Nanobody variants against a metal dependent phosphohydrolase from Ilyobacter

The surface that the nanobody covered on this Ilyobacter metal dependent phosphohydrolase was made of both helices and loops. On one side, a helix and the loop after it presented several acidic side chains beside exposed hydrophobic ones, and faced the binder's CDR1 and CDR2. On the other, loops bearing lysine and arginine bordered a further hydrophobic area, which faced CDR3.

Target sequence: MYINSNYREENRLTGLLSPSEIIGIFQKDYIENLGREKVKRYLLENLLMKLHAVDSSEALFHLKMVGEVSALLSRKYGFSEYKINKIEFFAKIHDLGKIGIPGKILNKPGKLTADEFEVVKEHTEIGYHLISKFGFSKMGENIIRYHHEKWNGKGYRGLVEREIPIEARIVSIADVYDALRMKRTYKEPFTHETAVEIIKEGRGEDFDPELVDIFLKCHQEIKVMYNTKFN

Starting nanobody sequence: QGQLVESGGGLVQPGGSLRLSCADAGSYDDLYVVGWYRQAPGKERELVARIFRKGKTNYADFVKGRFTISRDNAKSTLYLQMNSLKPEDTAMYYCAKDVLIPGRIVQDYWGQGTRVTVSA

The predicted pose of the binder on its target:
């Protein structure tokens, strides 16, 4: 696991618990055998919100929307409400491992070098190891570790097709759709229709073809979610 | 890491033609769409044409069939054939690609531009 010493210098969350303090609270709660799911969810969500959204409403919106789109796809797939709620929560914190990426790389204006690109890719493994240390949830581990896997095996870890956990395949579509709809520095966000075309083109390559078909059947509901949030 | 390099701009009379090229001097693996944009002095940058991974194309309304975007995958080169040029087509033309950057959302990646001047 790569953790740059400069990360601690960039933690400027006034009045907020540091990442190490939050991790310490999880360890204490786990050692005392309380295991309270609500406490763990609150602390992890708080940590991710503070680290990602210090001065950015776009980061807050990204977290929320990836969760909501993942929940919709999970519901249409046929999961129980219990499972849907878990997928939604872990979809919101899928990028938890960014805590271990040097802020100079993560927040670099402009282009990343190839070496910097490889460092950023480690956020999936970093987040996986962080969550697995506390025994939080296998589903959560899978989402965090594998949300950048591609159906055709060209993802970060090389899992192919059904080797990729279903929950990670769901979050992958939600994450990419949201990314296409987000504001960019030098151009307008993609429209809903353009984002749908990109997802459709990824059917059976980047994305699970069954999940793409579900996405295509309900894409208007997703459009409405974004219209309501933006105006 | 690569950089997009535009070429083919220049001075042309109204009604003339130019062919713009955009060479990708490097690449990320996660390419969604590439396209041409333009920015006239004092105006915002606007889409001209784009081509998706599977070859579908989109054109801005002002193109009206005058421009054609194409791609040579073997040469990693994007083209814009511009015919029937008008003075209002005068602008700096940029190619851009949208890639998924790990840990960052979709990031647009731009060249430095090539100047097109259509003198009346």

All structures and outcomes here were computed rather than measured, with each swap's effect judged from how a structure prediction model rated the interface. Residues were numbered sequentially along each chain, without an antibody numbering scheme. Each mutant was made from the best design so far and compared with it.

The first mutant carried Phe52→Trp in CDR2, and its predicted binding was greatly reduced. In the starting design, the binder's Phe52 lay against target Thr194, Glu197, Ile198 and Glu201, along one face of a helix. With tryptophan, the binder could not be placed reliably, so there were no new contacts to interpret. The larger ring may have been too bulky for the space.

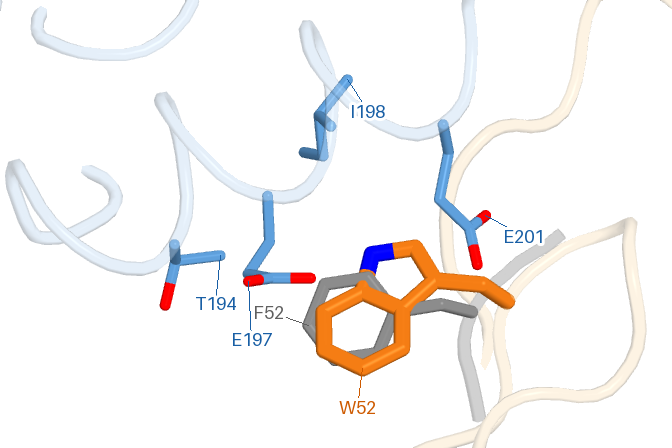
Phe52→Trp, with the old side chain in gray, the new one in orange, and target Thr194, Glu197, Ile198 and Glu201 in blue. The close-ups each come from a single predicted structure, whose polar contacts are dashed; the text goes by what most predictions agree on, which may be fewer bonds.

Phe52→Asn also reduced predicted binding sharply, and again left the binder's position uncertain. Asparagine is small and polar, and probably could not replace the broad nonpolar face that phenylalanine laid over target Ile198 and its neighbours.

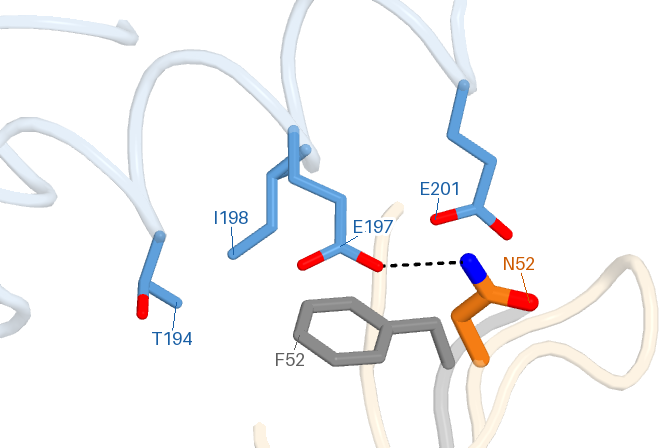
Phe52→Asn beside target Thr194, Glu197, Ile198 and Glu201.

With Lys54→Glu, also in CDR2, predicted binding was much reduced. The lysine had rested against target Glu201 and formed a salt bridge with Glu205. No dependable arrangement emerged for the mutant, but reversing the charge would be expected to turn attraction into repulsion at this acidic patch.

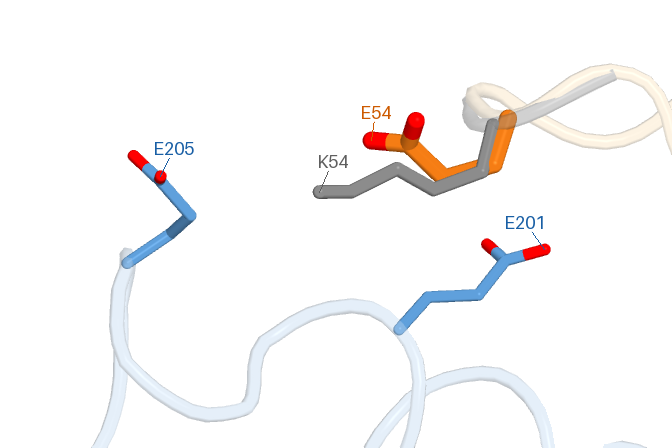
Lys54→Glu with target Glu201 and Glu205.

The neighbouring swap, Arg53→Ala, brought a large reduction in predicted binding. The binder's arginine had formed a salt bridge with target Asp206, in the loop after the helix. Alanine has neither the charge nor the reach for that pairing. This was a plausible cause, although the mutant complex was too uncertain to inspect.

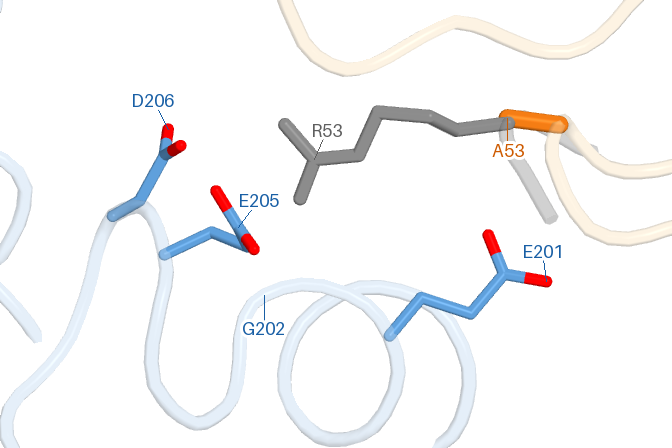
Arg53→Ala near target Glu201, Gly202, Glu205 and Asp206.

In CDR1, Val33→Phe reduced predicted binding. Valine had touched target Phe190, and the phenylalanine kept that contact while reaching Thr194 and Ile198. Binder Arg53 gained a backbone hydrogen bond to target Glu201, but binder Pro102 lost contact with target Val120, as did binder Trp110 with target Tyr186. The bigger ring may have shifted the way the nanobody sat, so that added contact in one place came at a cost elsewhere.

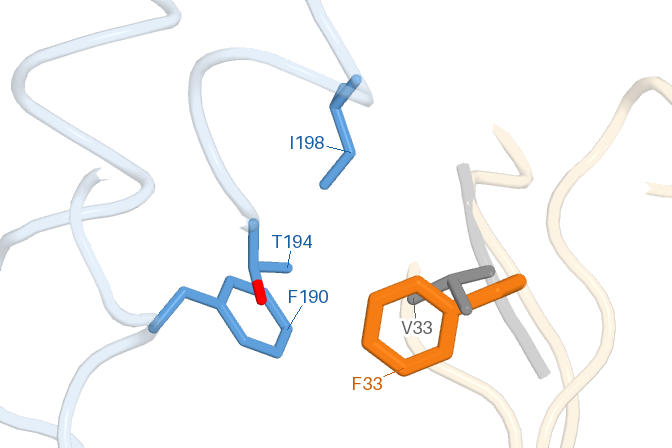
Val33→Phe with target Phe190, Thr194 and Ile198.

Lys56→Phe in CDR2 left predicted binding reduced. The lysine had lain along target Glu197 and formed a salt bridge with it. An uncharged ring cannot make that pairing, which probably mattered, though the model gave no trustworthy placement for this mutant. The starting design remained the best design so far.

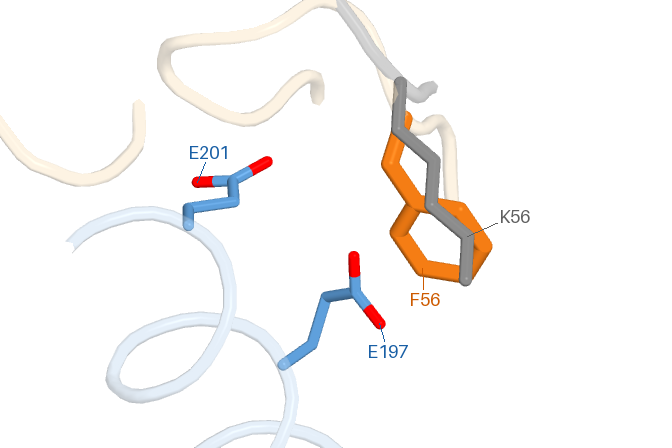
Lys56→Phe beside target Glu197 and Glu201.

Val34→Met in CDR1 improved predicted binding. Neither side chain made a steady contact with the target, so the effect appeared to be indirect. Nearby, binder Leu31 settled against target Ile198, Asp206 and Phe207, while binder Tyr32 left Ile198. In CDR3, Pro102 lost contact with target Val120 and Lys121. Position 34 usually points into a nanobody's core, and the longer methionine may have repositioned CDR1 so that Leu31 could reach the target. Met34 was carried forward.

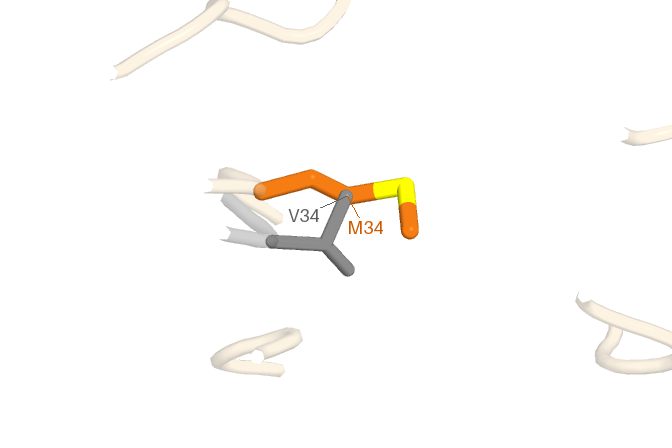
Val34→Met, with no target residue close enough to be drawn.

On the Met34 design, Phe52→Ile strongly reduced predicted binding. Isoleucine still met target Glu197, Ile198 and Glu201, but no longer Thr194. Binder Arg50 also stopped resting against Thr194, and hydrogen bonds were lost from binder Arg53 to the target Glu201 backbone and from the binder Pro102 backbone to target Tyr156. New contacts, including binder Val33 with target Ile198, did not compensate. Hydrophobicity alone seemed insufficient here, as a branched side chain covers a helix differently from a flat ring.

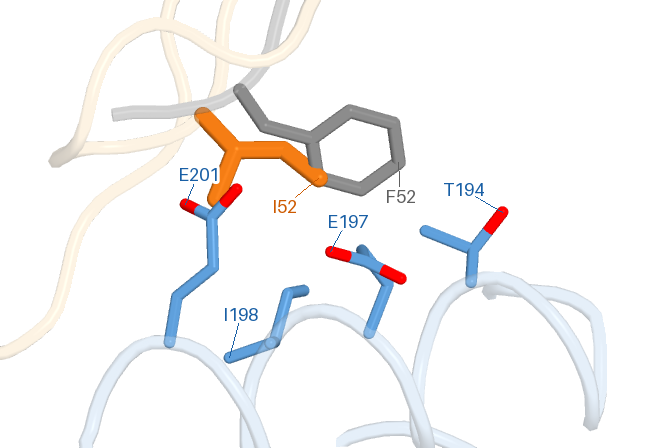
Phe52→Ile with target Thr194, Glu197, Ile198 and Glu201.

For Phe52→Glu, predicted binding was again greatly reduced. The glutamate leaned only on target Glu201, and its negative charge sat close to those of Glu197 and Glu201. Hydrogen bonds disappeared elsewhere too, including binder Tyr37 to target Lys187 and binder Arg50 to target Thr194. Repulsion probably added to the cost of removing the ring.

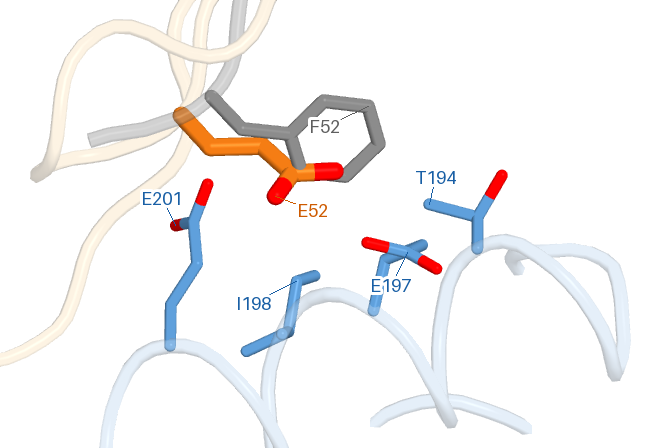
Phe52→Glu among target Thr194, Glu197, Ile198 and Glu201.

The opposite charge, Phe52→Arg, reduced predicted binding by a wide margin as well. Arginine formed salt bridges with target Glu197 and Glu201 and stayed against Ile198. However, it did not touch Thr194, binder Arg50 lost its hold on that threonine, and binder Tyr37 lost its hydrogen bond to target Lys187. Complementary charge apparently could not substitute for the fit of phenylalanine.

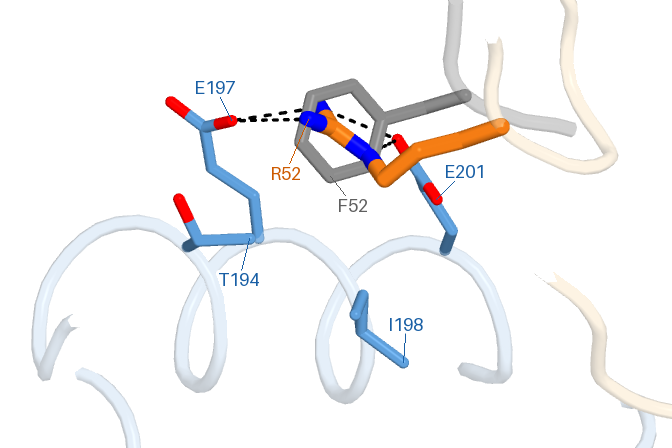
Phe52→Arg alongside target Thr194, Glu197, Ile198 and Glu201.

Back in CDR1, Leu31→Glu reduced predicted binding. Leucine had nestled against target Ile198, Asp206 and Phe207, whereas glutamate found no steady partner. Binder Tyr32 returned to Ile198, and binder Arg53 lost its salt bridge with target Glu205 and its hydrogen bond to the Glu201 backbone. A site that is partly hydrophobic and partly acidic would be expected to reject a carboxylate, and the result fitted the idea that Met34 had helped through Leu31.

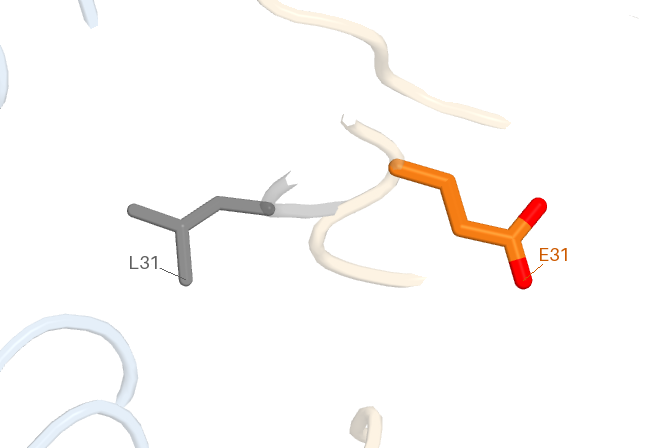
Leu31→Glu, with the old binder laid onto the new pose and no target residue near enough to be drawn.

In CDR3, Ile105→Gly gave improved predicted binding. In the best design so far, the isoleucine had no steady target contact, and the glycine only grazed target Ala179. The hydrogen bond from binder Arg50 to target Thr194 was lost, so the contacts did not explain the gain. Removing a bulky, branched side chain may have let the loop settle more easily. Gly105 was kept together with Met34.

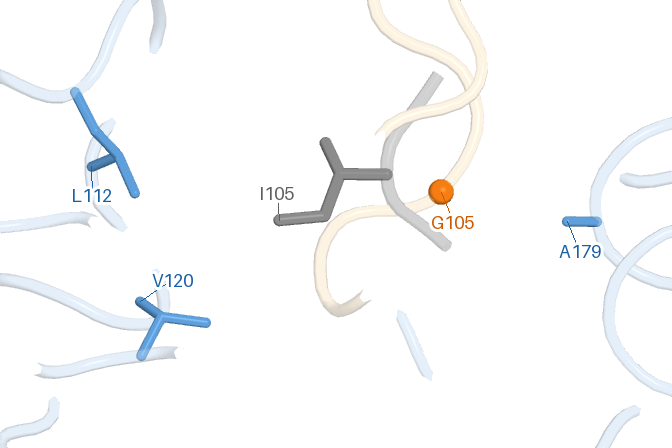
Ile105→Gly near target Leu112, Val120 and Ala179.

Phe52→Lys, made on that design, reduced predicted binding. Lysine lay against target Glu197 and Glu201 without forming salt bridges, and gave up Thr194 and Ile198. Binder Val33 picked up Ile198, while binder Arg53 lost its hydrogen bond to the Glu201 backbone. The reduction was smaller than for the earlier swaps at this position, though the parent design also differed. Once more, the ring's coverage of the helix seemed hard to replace.

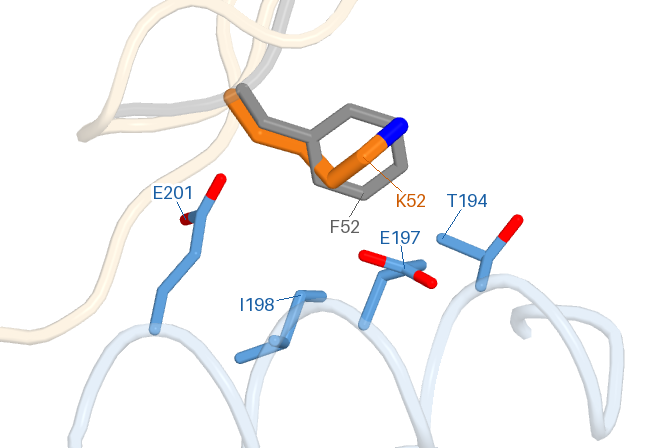
Phe52→Lys with target Thr194, Glu197, Ile198 and Glu201.

With Lys54→Phe, predicted binding was heavily reduced. The ring spread across target Glu201, Gly202, Glu205 and Asp206, and the residue's backbone still hydrogen bonded to Glu201, but the salt bridge with Glu205 was gone. Binder Leu31 came away from target Ile198 and Asp206, and binder Arg53 ended up near the like charge of target Lys150. Taken with Lys54→Glu, this suggested that a positive charge here helped hold CDR2 in place on the acidic patch.

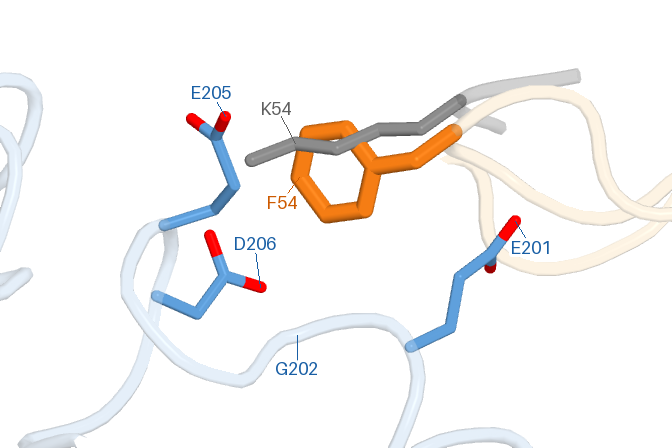
Lys54→Phe, with the old binder laid onto the new pose, beside target Glu201, Gly202, Glu205 and Asp206.

Asp30→Gly in CDR1 improved predicted binding. Aspartate had formed a salt bridge with target Lys150, while glycine made only glancing contact with Lys150 and Asp206. Binder Arg50 regained its hydrogen bond to target Thr194. Removing a negative charge near Asp206, or freeing the backbone next to binder Leu31, may have been worth more than the salt bridge. Gly30 joined Met34 and Gly105 in the best design so far.

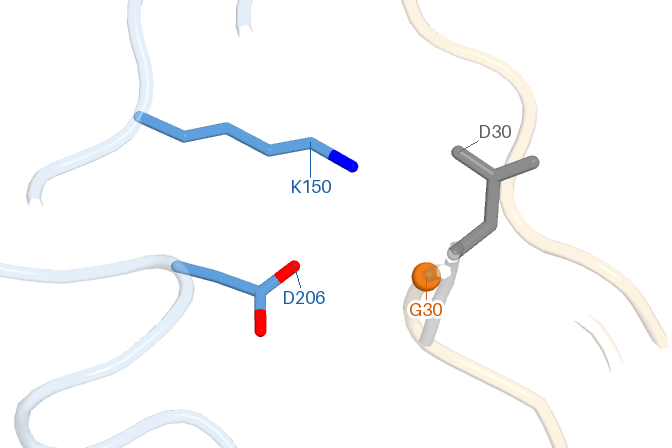
Asp30→Gly with target Lys150 and Asp206.

Tyr109→Asp, at the end of CDR3, left predicted binding essentially unchanged. The tyrosine had only brushed target Lys111, and the aspartate formed a salt bridge with it. Binder Gln107 also met Lys111, and binder Arg104 gained a hydrogen bond to the backbone of target Leu106. Surface salt bridges often yield little because both partners are already well hydrated, which may have been the case here. The swap was not kept.

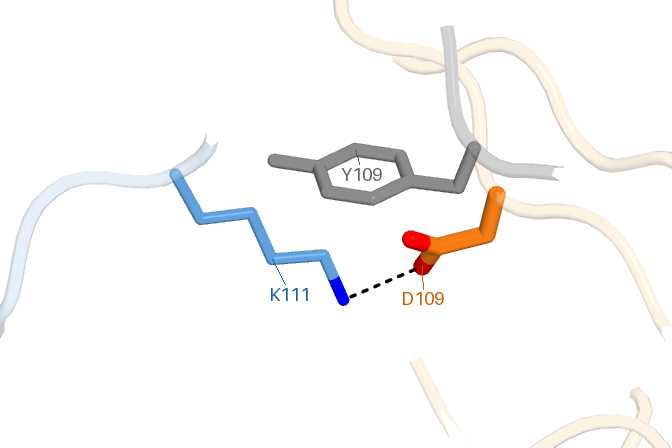
Tyr109→Asp next to target Lys111.

The best design overall combined Asp30→Gly, Val34→Met and Ile105→Gly. Its predicted binding was greatly improved over the start, and its interface was modelled with confidence.

Final nanobody sequence: QGQLVESGGGLVQPGGSLRLSCADAGSYDGLYVMGWYRQAPGKERELVARIFRKGKTNYADFVKGRFTISRDNAKSTLYLQMNSLKPEDTAMYYCAKDVLIPGRGVQDYWGQGTRVTVSA

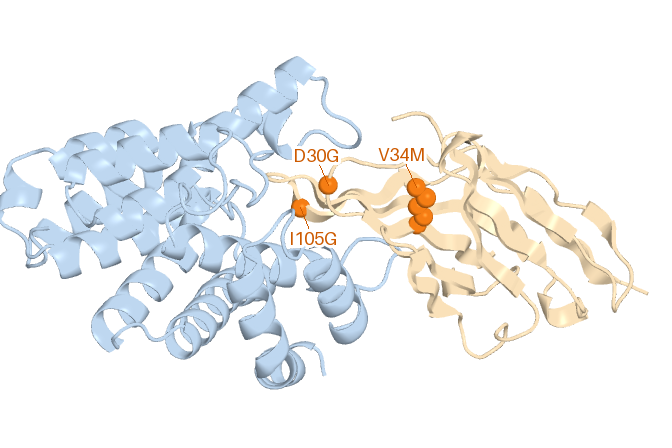
The whole final complex, with the target in pale blue, the binder in pale orange and the side chains that differ from the start as orange spheres.

Above all, the predictions favored a CDR2 matched to the target's acidic helix and loop. That meant phenylalanine at binder position 52, covering target Thr194, Glu197, Ile198 and Glu201, with positive side chains around it: Arg53 for target Glu205 and Asp206, Lys54 for Glu205, and Lys56 for Glu197. In CDR1 they favored a hydrophobic Leu31 against target Ile198 and Phe207, and a compact Val33 against target Phe190. Methionine at binder position 34 and glycine at 30 and 105 were preferred despite little or no target contact, probably for their effect on loop shape.

The rest of the modelled interface was not probed by swaps. It paired binder Asp29 with target Lys154, binder Asp98 with target Arg184 and Lys187, and framework Tyr37 and Trp110 with Lys187. The binder's nonpolar Leu100, Ile101 and Val106 covered target Val176, Phe117 and Leu180, while its residues 102 to 104 added hydrogen bonds.

The predictions argued against a larger, smaller, aliphatic or charged replacement for binder Phe52, against removing the positive charges at 53, 54 or 56, and against an acid at 31 or a bulky ring at 33. A new salt bridge or a wider local contact was not enough by itself to improve predicted binding, least of all when it disturbed the way CDR1 and CDR2 sat on the target.